# Reading a nanobody interface with a Galdieria rhodanese domain

The starting design is a nanobody (VHH) modelled against a rhodanese domain-containing protein from Galdieria. Its CDR2 loop lies along a strand near the start of the target chain, while CDR3 meets a later helix and strand. Every structure and every effect on binding described here comes from computational prediction, not from measurement.

Target sequence: MSSLPLFSIKPDKLVESLRQGELRSGKLVVVDVRDDDRSLGSIVGSYWLPSDEFIKDVRTSVNHLLEVHPKAKKFVFHCQLSKVRGPRCANMFREEVAMNHQSRAQDMEVYLLEGGFQAFSHKYCRDRELVNGT

Starting design: QVQLVETGGGLVQAGGSLRLSCAASGNVLGIFTTGWYRQAPGKQRELVAAINTDGDTAYADSVQGRFTISRDNAKNAVYLQMNSLTPEDTAVYFCNAVRRGRSITEPAEQYWGQGTQVTVSS

The two are predicted to dock like this:
């Protein structure tokens, strides 16, 4: 039916996936929905999709995201703190894929990164393989 | 061919607690995302909580902080600890198991238990 779960994932566990090459292989996508605050740094290889842009046309944004990541089975959403923009976009993504991409949805998991980029960078900002910029 | 059997439902006063259990046939927790859904009269069935094969958890906003999903791989069981219950939590609770598809020959699978009634009195 509906009800693609939104799992919570901690920074350490995301790093395990990144170091195992899941992002490089295309099996995992990190979706960064920040706007101006992405200039504070980013997770290496993350896909930037500002929340305002995403919300403006959810269907088109989701179609494109899935087209450019045809092998992706894990989608990790985050904003700066994962309290507002991240959960909102992740929920809209879950609803759209469950409604209009059912065959893909049954093969995927959707996650929210706990504590957003702030928590991730607090622990991993010195690892240049994981975090870009300043 | 997965069977899921829920236990632990019942009548409880508001503010009380219940613990639901879901016993699965076969080795479900290693390859299925498992969880709990609920359906109140006249409403759609909604996700309550889920736990995937990696142990990551998901919760509906309405239960976040009050409910805890857990599993015991040795017993092949999934649990839902429900605290601070309110009348709005009254529903039939269903155990669910879902396996992602891996190929045309390994399609996605989904199984449901028969449900257990939880009634929270004011």
């Amino acid at each position: 039916m509906s009800s693609l779960p939104l799992f919570s994932i901690k920074p350490d566990k995301l790093v395990e996936s990144l170091r195992q090459g899941e992002l490089r292989s295309g099996k995992l996508v990190v979706v960064d929905v920040r706007d101006d605050d992405r200039s504070l740094g980013s997770i290496v290889g993350s896909y930037w999709l500002p929340s305002d842009e995403f919300i403006k046309d959810v269907r088109t944004s989701v179609n494109h995201l899935l087209e450019v990541h045809p092998k992706a089975k894990k989608f990790v959403f985050h904003c700066q703190l994962s309290k507002v923009r991240g959960p909102r976009c992740a929920n809209m993504f879950r609803e759209e894929v469950a409604m209009n991409h059912q065959s893909r949805a049954q093969d995927m998991e959707v996650y929210l990164l706990e504590g957003g980029f702030q928590a991730f960078s607090h622990k991993y900002c010195r690892d240049r393989e994981l975090v870009n910029g300043t | 061919q997965v069977q899921l059997v829920e236990t632990g439902g019942g009548l409880v006063q508001a503010g009380g607690s219940l613990r639901l259990s879901c016993a699965a046939s076969g080795n479900v927790l290693g390859i299925f995302t498992t969880g709990w859904y609920r359906q109140a009269p006249g409403k759609q069935r909604e996700l309550v909580a889920a736990i995937n094969t990696d142990g990551d958890t998901a919760y509906a906003d309405s239960v976040q902080g009050r409910f805890t999903i857990s599993r015991d791989n040795a017993k092949n069981a999934v649990y839902l600890q429900m605290n601070s219950l309110t009348p709005e939590d009254t529903a039939v609770y269903f155990c669910n198991a879902v396996r992602r598809g891996r190929s045309i020959t390994e399609p996605a699978e989904q199984y449901w238990g028969q449900g257990t009634q939880v009634t929270v009195s004011s």

Numbering runs sequentially along each chain, without an antibody scheme. The binder's Leu47, Ala50 and Ala58 gather around target Pro5, and its Ala50, Asn52, Asp56 and Ala58 surround target Phe7. Binder Asp54, Asp56 and Arg100 form salt bridges with target Lys74, Lys13 and Glu109, respectively. Each candidate is made from, and compared with, the best design so far, called the template.

## Candidate 1

Problem: Binder Asp54 pairs with target Lys74 and makes a backbone hydrogen bond with Lys13, but sits near the target's like-charged Glu109. What does changing Asp54 to Phe do?

Solution: It is predicted to diminish binding. The bond with Lys13 survives, but losing the salt bridge probably costs more than relieving the repulsion gains.

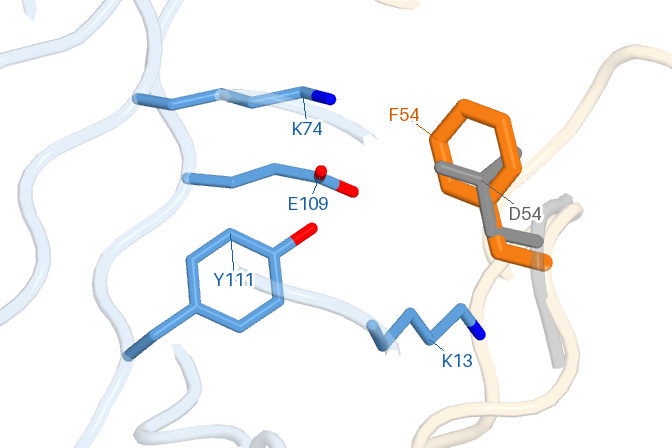
Asp54 to Phe, with the old side chain gray, the new one orange, and target Lys13, Lys74, Glu109 and Tyr111 blue. Only one of the repeated predictions is pictured each time, with dashes for its possible hydrogen bonds; only those that persist from model to model count as bonds in the text.

## Candidate 2

Problem: Binder Ala50 touches target Pro5 and Phe7, Gly55 grazes Lys13, Asp56 meets Phe7, Lys13 and Tyr111, and Arg100 lies along Gln106 through Glu109. What follows from Ala50 to Val, Gly55 to Tyr, Asp56 to Phe and Arg100 to Ile?

Solution: The set is predicted to destabilize the complex greatly. No reliable binding mode emerges, so added bulk and lost charges are only suspects.

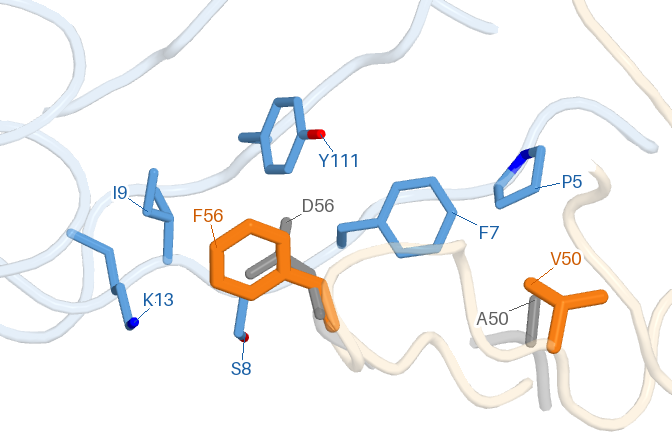
Asp56 to Phe and Ala50 to Val, near target Pro5, Phe7, Lys13 and Tyr111.

## Candidate 3

Problem: Binder Ala50, Asn52 and Ala58 border target Phe7, while Asn52 and Arg100 engage target Glu109. How do Ala50 to Trp, Asn52 to Phe, Ala58 to Tyr and Arg100 to Gln fare?

Solution: They are expected to hurt badly, and the binder cannot be placed with confidence. The aromatic rings may overcrowd Phe7, though no change is tested alone.

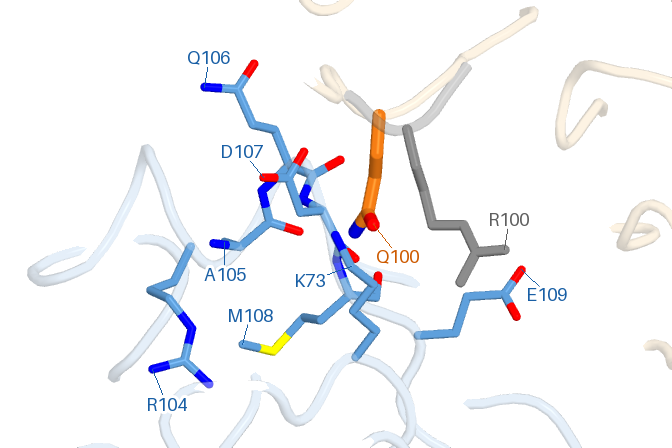
Arg100 to Gln, overlaid on the template's pose beside target Gln106 through Glu109.

## Candidate 4

Problem: Binder Asp54, the partner of target Lys74, is still in the template. What about Asp54 to Trp?

Solution: Binding is predicted to diminish sharply, with no dependable pose. Like Phe, Trp removes the charge, and its larger ring is probably harder to accommodate.

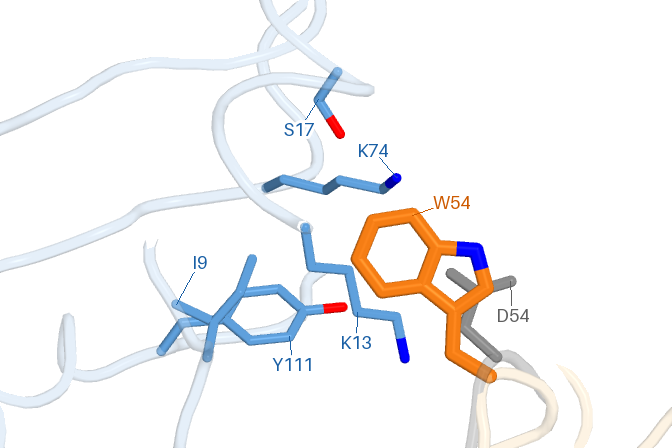
Asp54 to Trp, near target Lys13, Lys74 and Tyr111.

## Candidate 5

Problem: Binder Asn52 hydrogen bonds to target Glu109 and Tyr111, Gly55 and Asp56 sit by Lys13, and Arg100 pairs with Glu109. What comes of Asn52 to Trp, Gly55 to Asp, Asp56 to Leu and Arg100 to Met?

Solution: Together they are expected to hurt severely, leaving the docking uncertain. Stripping target Glu109 of its polar partners is one plausible cause.

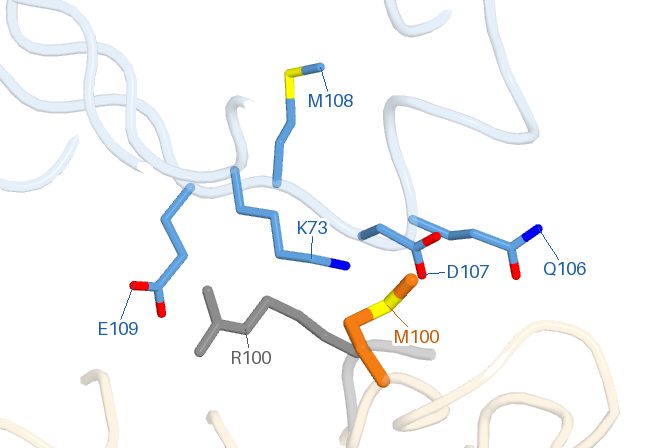
Arg100 to Met, overlaid on the template's pose near target Lys73 and Gln106 through Glu109.

## Candidate 6

Problem: Binder Ala58 rests against target Pro5, Leu6 and Phe7. What is the effect of Ala58 to Pro?

Solution: The change is predicted to destabilize the complex strongly, and no clear arrangement remains. Proline restricts the backbone and lacks an amide hydrogen, so it may distort the segment where binder Thr57 bonds to target Ser8.

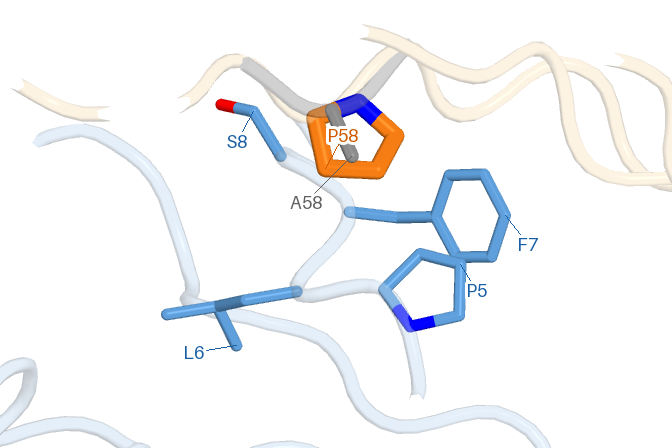
Ala58 to Pro, overlaid on the template's pose against target Pro5 through Ser8.

## Candidate 7

Problem: Binder Asp56 lies against target Phe7 and Tyr111 and forms a salt bridge with Lys13. What does Asp56 to Leu do by itself?

Solution: It is predicted to boost binding, and this candidate becomes the template. Leu56 keeps those neighbours and adds target Ile9, suggesting that this largely nonpolar patch rewards hydrophobic packing over charge pairing. Binder Thr33 gains a hydrogen bond to target Glu109, and binder Asp54 trades its backbone bond with Lys13 for packing. Binder Asn52 loses its packing against Glu109 and its bond to Tyr111. In candidate 5, the accompanying changes apparently masked leucine's benefit.

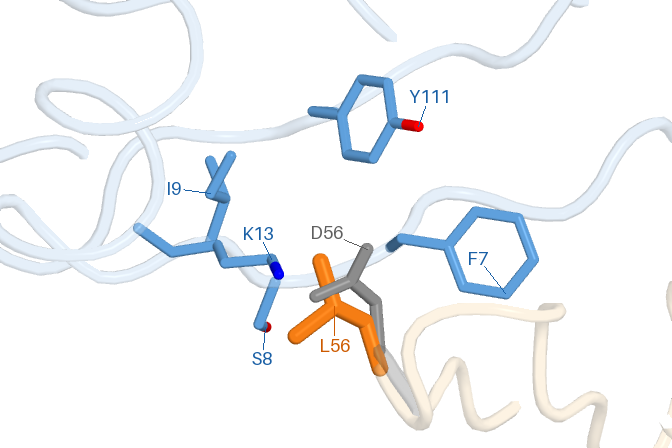
Asp56 to Leu, among target Phe7, Ile9, Lys13 and Tyr111.

## Candidate 8

Problem: Binder Asn52 and Arg100 hold target Glu109, Leu56 covers the Phe7 patch, and Val98 has no lasting contact. How does the template respond to Asn52 to Gly, Leu56 to Ile, Val98 to Ser and Arg100 to Lys?

Solution: Predicted binding diminishes steeply. Without a trustworthy pose, a weakened network around Glu109 is only a guess at the cause.

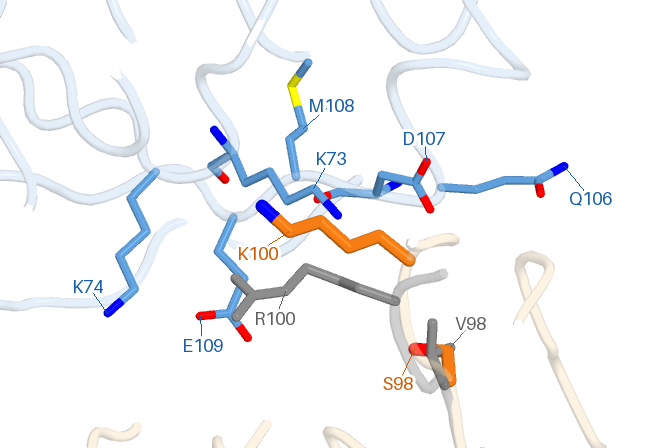
Arg100 to Lys and Val98 to Ser, overlaid on the template's pose near target Gln106 through Glu109.

## Candidate 9

Problem: Binder Thr57 and target Ser8 share a hydrogen bond between their backbones. Does Thr57 to Ile matter?

Solution: It is expected neither to help nor to hurt, and the template stays. Ile57 only brushes target Phe7 and Ser8, and the bond is no longer seen. The contacts do not explain why that costs so little.

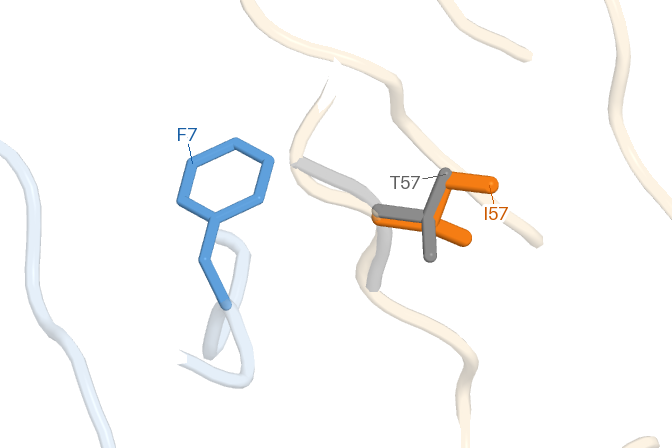
Thr57 to Ile, beside target Phe7.

## Candidate 10

Problem: Binder Ala50, Asn52 and Leu56 touch target Phe7, and Asn52 and Arg100 bond to target Glu109. What happens with Ala50 to Val, Asn52 to Ser, Leu56 to Ile and Arg100 to Lys?

Solution: This combination is predicted to destabilize the complex severely, and the binder finds no convincing position. Each change preserves chemical class, so side-chain length and branching probably matter somewhere in this group.

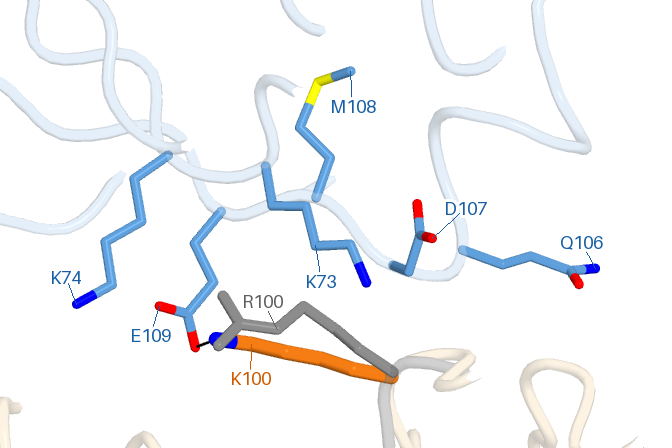
Arg100 to Lys, near target Lys73, Lys74 and Gln106 through Glu109.

## Candidate 11

Problem: Binder Val28, Val98, Thr105 and Gln110 have no persistent target contact. What results from Val28 to Thr, Val98 to Ile, Thr105 to Ser and Gln110 to Asn?

Solution: Predicted binding is essentially unchanged, and the changes are not kept. The replacements also fail to engage the target, which likely explains the indifference.

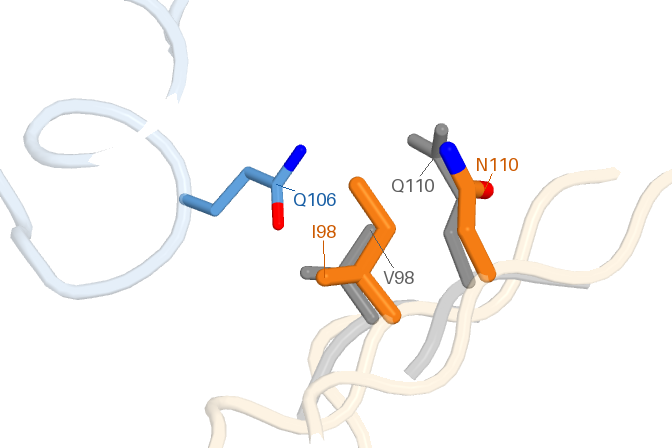
Val98 to Ile and Gln110 to Asn, with target Gln106.

## Candidate 12

Problem: Binder Ile51 skims target Phe7, Leu56 covers the Phe7 patch, the Gly101 backbone bonds to Lys73 and Asp107, and Ala108 touches Gln106. What of Ile51 to Met, Leu56 to Gln, Gly101 to Asn and Ala108 to Gly?

Solution: They are expected to hurt. Met51 still skims Phe7, while Gln56 keeps Phe7 and Tyr111 but loses Ile9 and Lys13. Asn101 bonds to and leans on Asp107 but releases Lys73, Gly108 leaves Gln106, and binder Asn52 loses its bond to target Glu109. The cost may be spread across these losses.

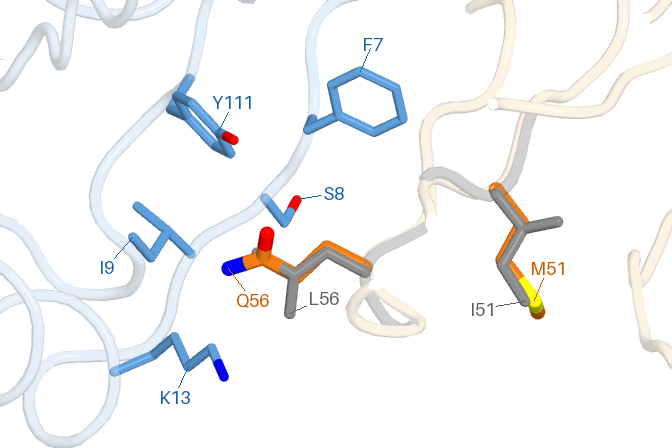
Leu56 to Gln and Ile51 to Met, near target Phe7, Ile9, Lys13 and Tyr111.

## Candidate 13

Problem: Binder Asn52 touches target Phe7 and hydrogen bonds to target Glu109. How does Asn52 to Val fare?

Solution: This lone change is predicted to diminish binding drastically, leaving no credible pose. Valine's side chain cannot donate a hydrogen bond, which suggests that the amide matters. Every earlier candidate replacing Asn52 also fares very poorly.

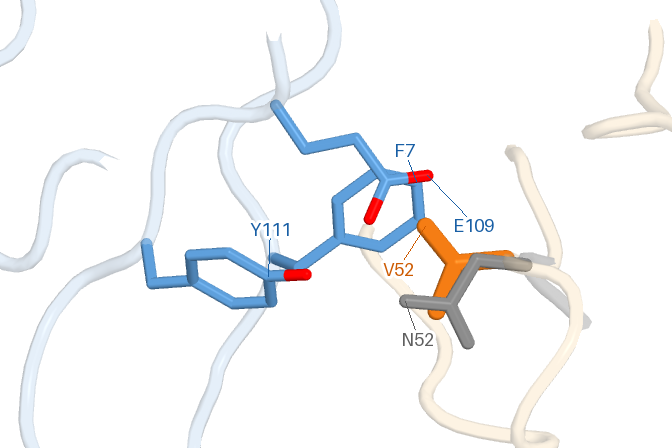
Asn52 to Val, overlaid on the template's pose with target Phe7, Glu109 and Tyr111.

## Candidate 14

Problem: Binder Thr33 and Arg100 bond to target Glu109, Leu56 sits on the Phe7 patch, and Ala108 meets Gln106. What do Thr33 to Arg, Leu56 to Met, Arg100 to Tyr and Ala108 to Leu bring?

Solution: They are expected to hurt greatly, and the binder's placement becomes doubtful. In this combination, an arginine at 33 apparently cannot make up for the original partners of Glu109.

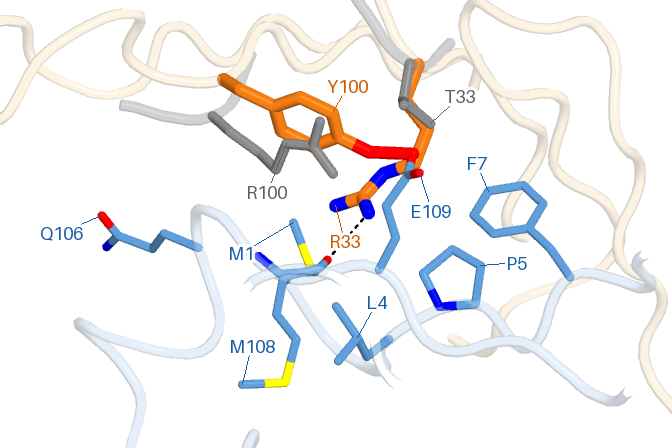
Arg100 to Tyr and Thr33 to Arg, near target Pro5, Phe7, Gln106 and Glu109.

## Candidate 15

Problem: Binder Thr33 bonds to target Glu109, while Ala50, Leu56 and Ala58 enclose target Phe7. What follows from Thr33 to Asn, Ala50 to Trp, Leu56 to Val and Ala58 to Ile?

Solution: The prediction is a heavily destabilized complex with no settled geometry. The alanine sites may lack room for larger residues, although neither is isolated here.

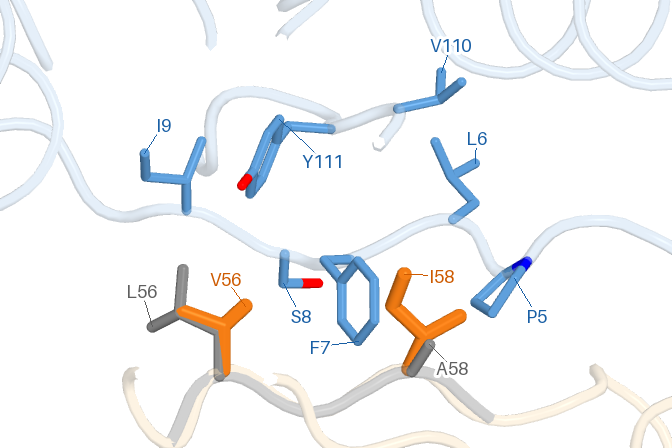
Leu56 to Val and Ala58 to Ile, overlaid on the template's pose along target Pro5 through Ile9.

## Candidate 16

Problem: Binder Val28, in CDR1, has no regular partner on the target. What does Val28 to Ile do?

Solution: Binding is expected to stay about level, so the template stands. Ile28 finds no partner either, so its extra carbon presumably goes unused.

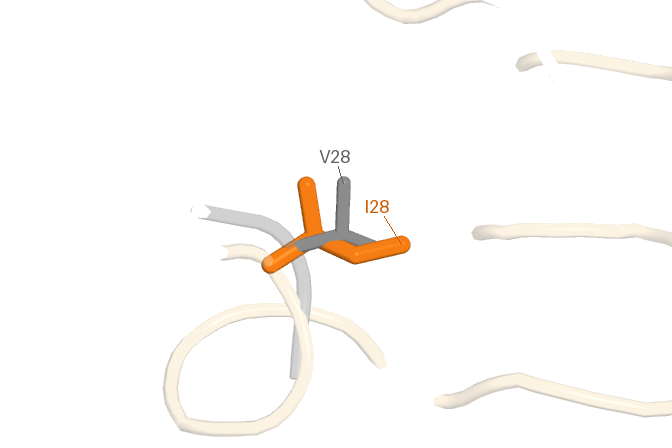
Val28 to Ile, with no target residue near enough to draw.

## Candidate 17

Problem: Binder Gly101 bonds through its backbone to target Lys73 and Asp107, while the binder's Ile104, Glu109 and Gln110 make no sustained contact. What comes of Gly101 to Leu, Ile104 to Val, Glu109 to Ile and Gln110 to Ser?

Solution: The set is predicted to boost binding greatly and becomes the template. Leu101 nestles against target Lys73, Lys74, Met108 and Glu109, and its backbone bonds to that of Asp107. Binder Arg100 exchanges packing against target Asp107 and Met108 for hydrogen bonds to the backbone of Ala105 and Gln106, and binder Asn52 again packs against target Glu109. The other new residues stay unengaged, so Leu101, filling space that glycine leaves open, is a plausible contributor, but no candidate isolates it.

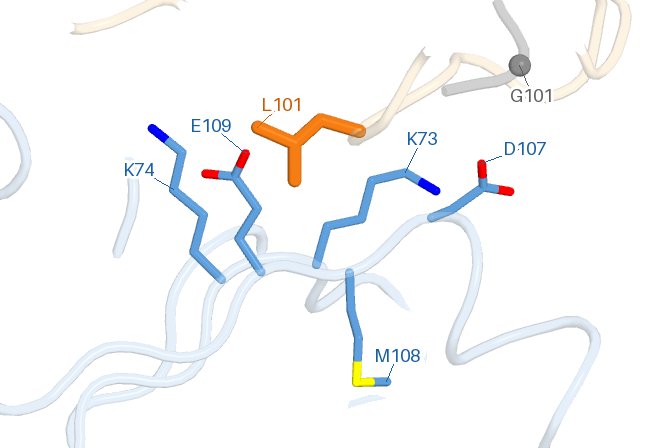
Gly101 to Leu, with the old binder overlaid on the new pose, among target Lys73, Lys74 and Asp107 through Glu109.

## The resulting design

Candidate 17 is the best overall, with a confidently modelled interface and far better predicted binding than the start. It carries Asp56 to Leu, Gly101 to Leu, Ile104 to Val, Glu109 to Ile and Gln110 to Ser.

Final sequence: QVQLVETGGGLVQAGGSLRLSCAASGNVLGIFTTGWYRQAPGKQRELVAAINTDGLTAYADSVQGRFTISRDNAKNAVYLQMNSLTPEDTAVYFCNAVRRLRSVTEPAISYWGQGTQVTVSS

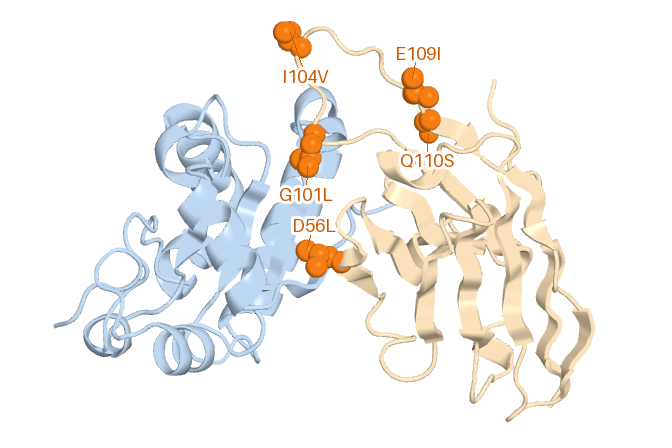
The final complex, with the target pale blue, the binder pale orange and side chains that differ from the start as orange spheres.

## What this target wants

The predictions favor leucine at binder position 56, against target Phe7, Ile9, Lys13 and Tyr111. They also favor the CDR3 set containing Leu101, which lies by target Lys73, Lys74 and Met108. Small alanines at binder positions 50 and 58 appear to suit target Pro5 and Phe7.

Around this packing, they favor keeping polar partners. Binder Thr33 and Asn52 hydrogen bond to target Glu109, and binder Asp54 pairs with a target lysine, Lys13 in the final model. Binder Arg100 reaches the target's helix backbone, and binder Arg102 pairs with target Asp107.

The clearest things to avoid in the binder are Phe or Trp at 54, Pro at 58 and Val at 52. Replacing Ala50 or Arg100 also looks risky, though that evidence comes only from combined changes. Conservative changes away from the interface are predicted to offer little.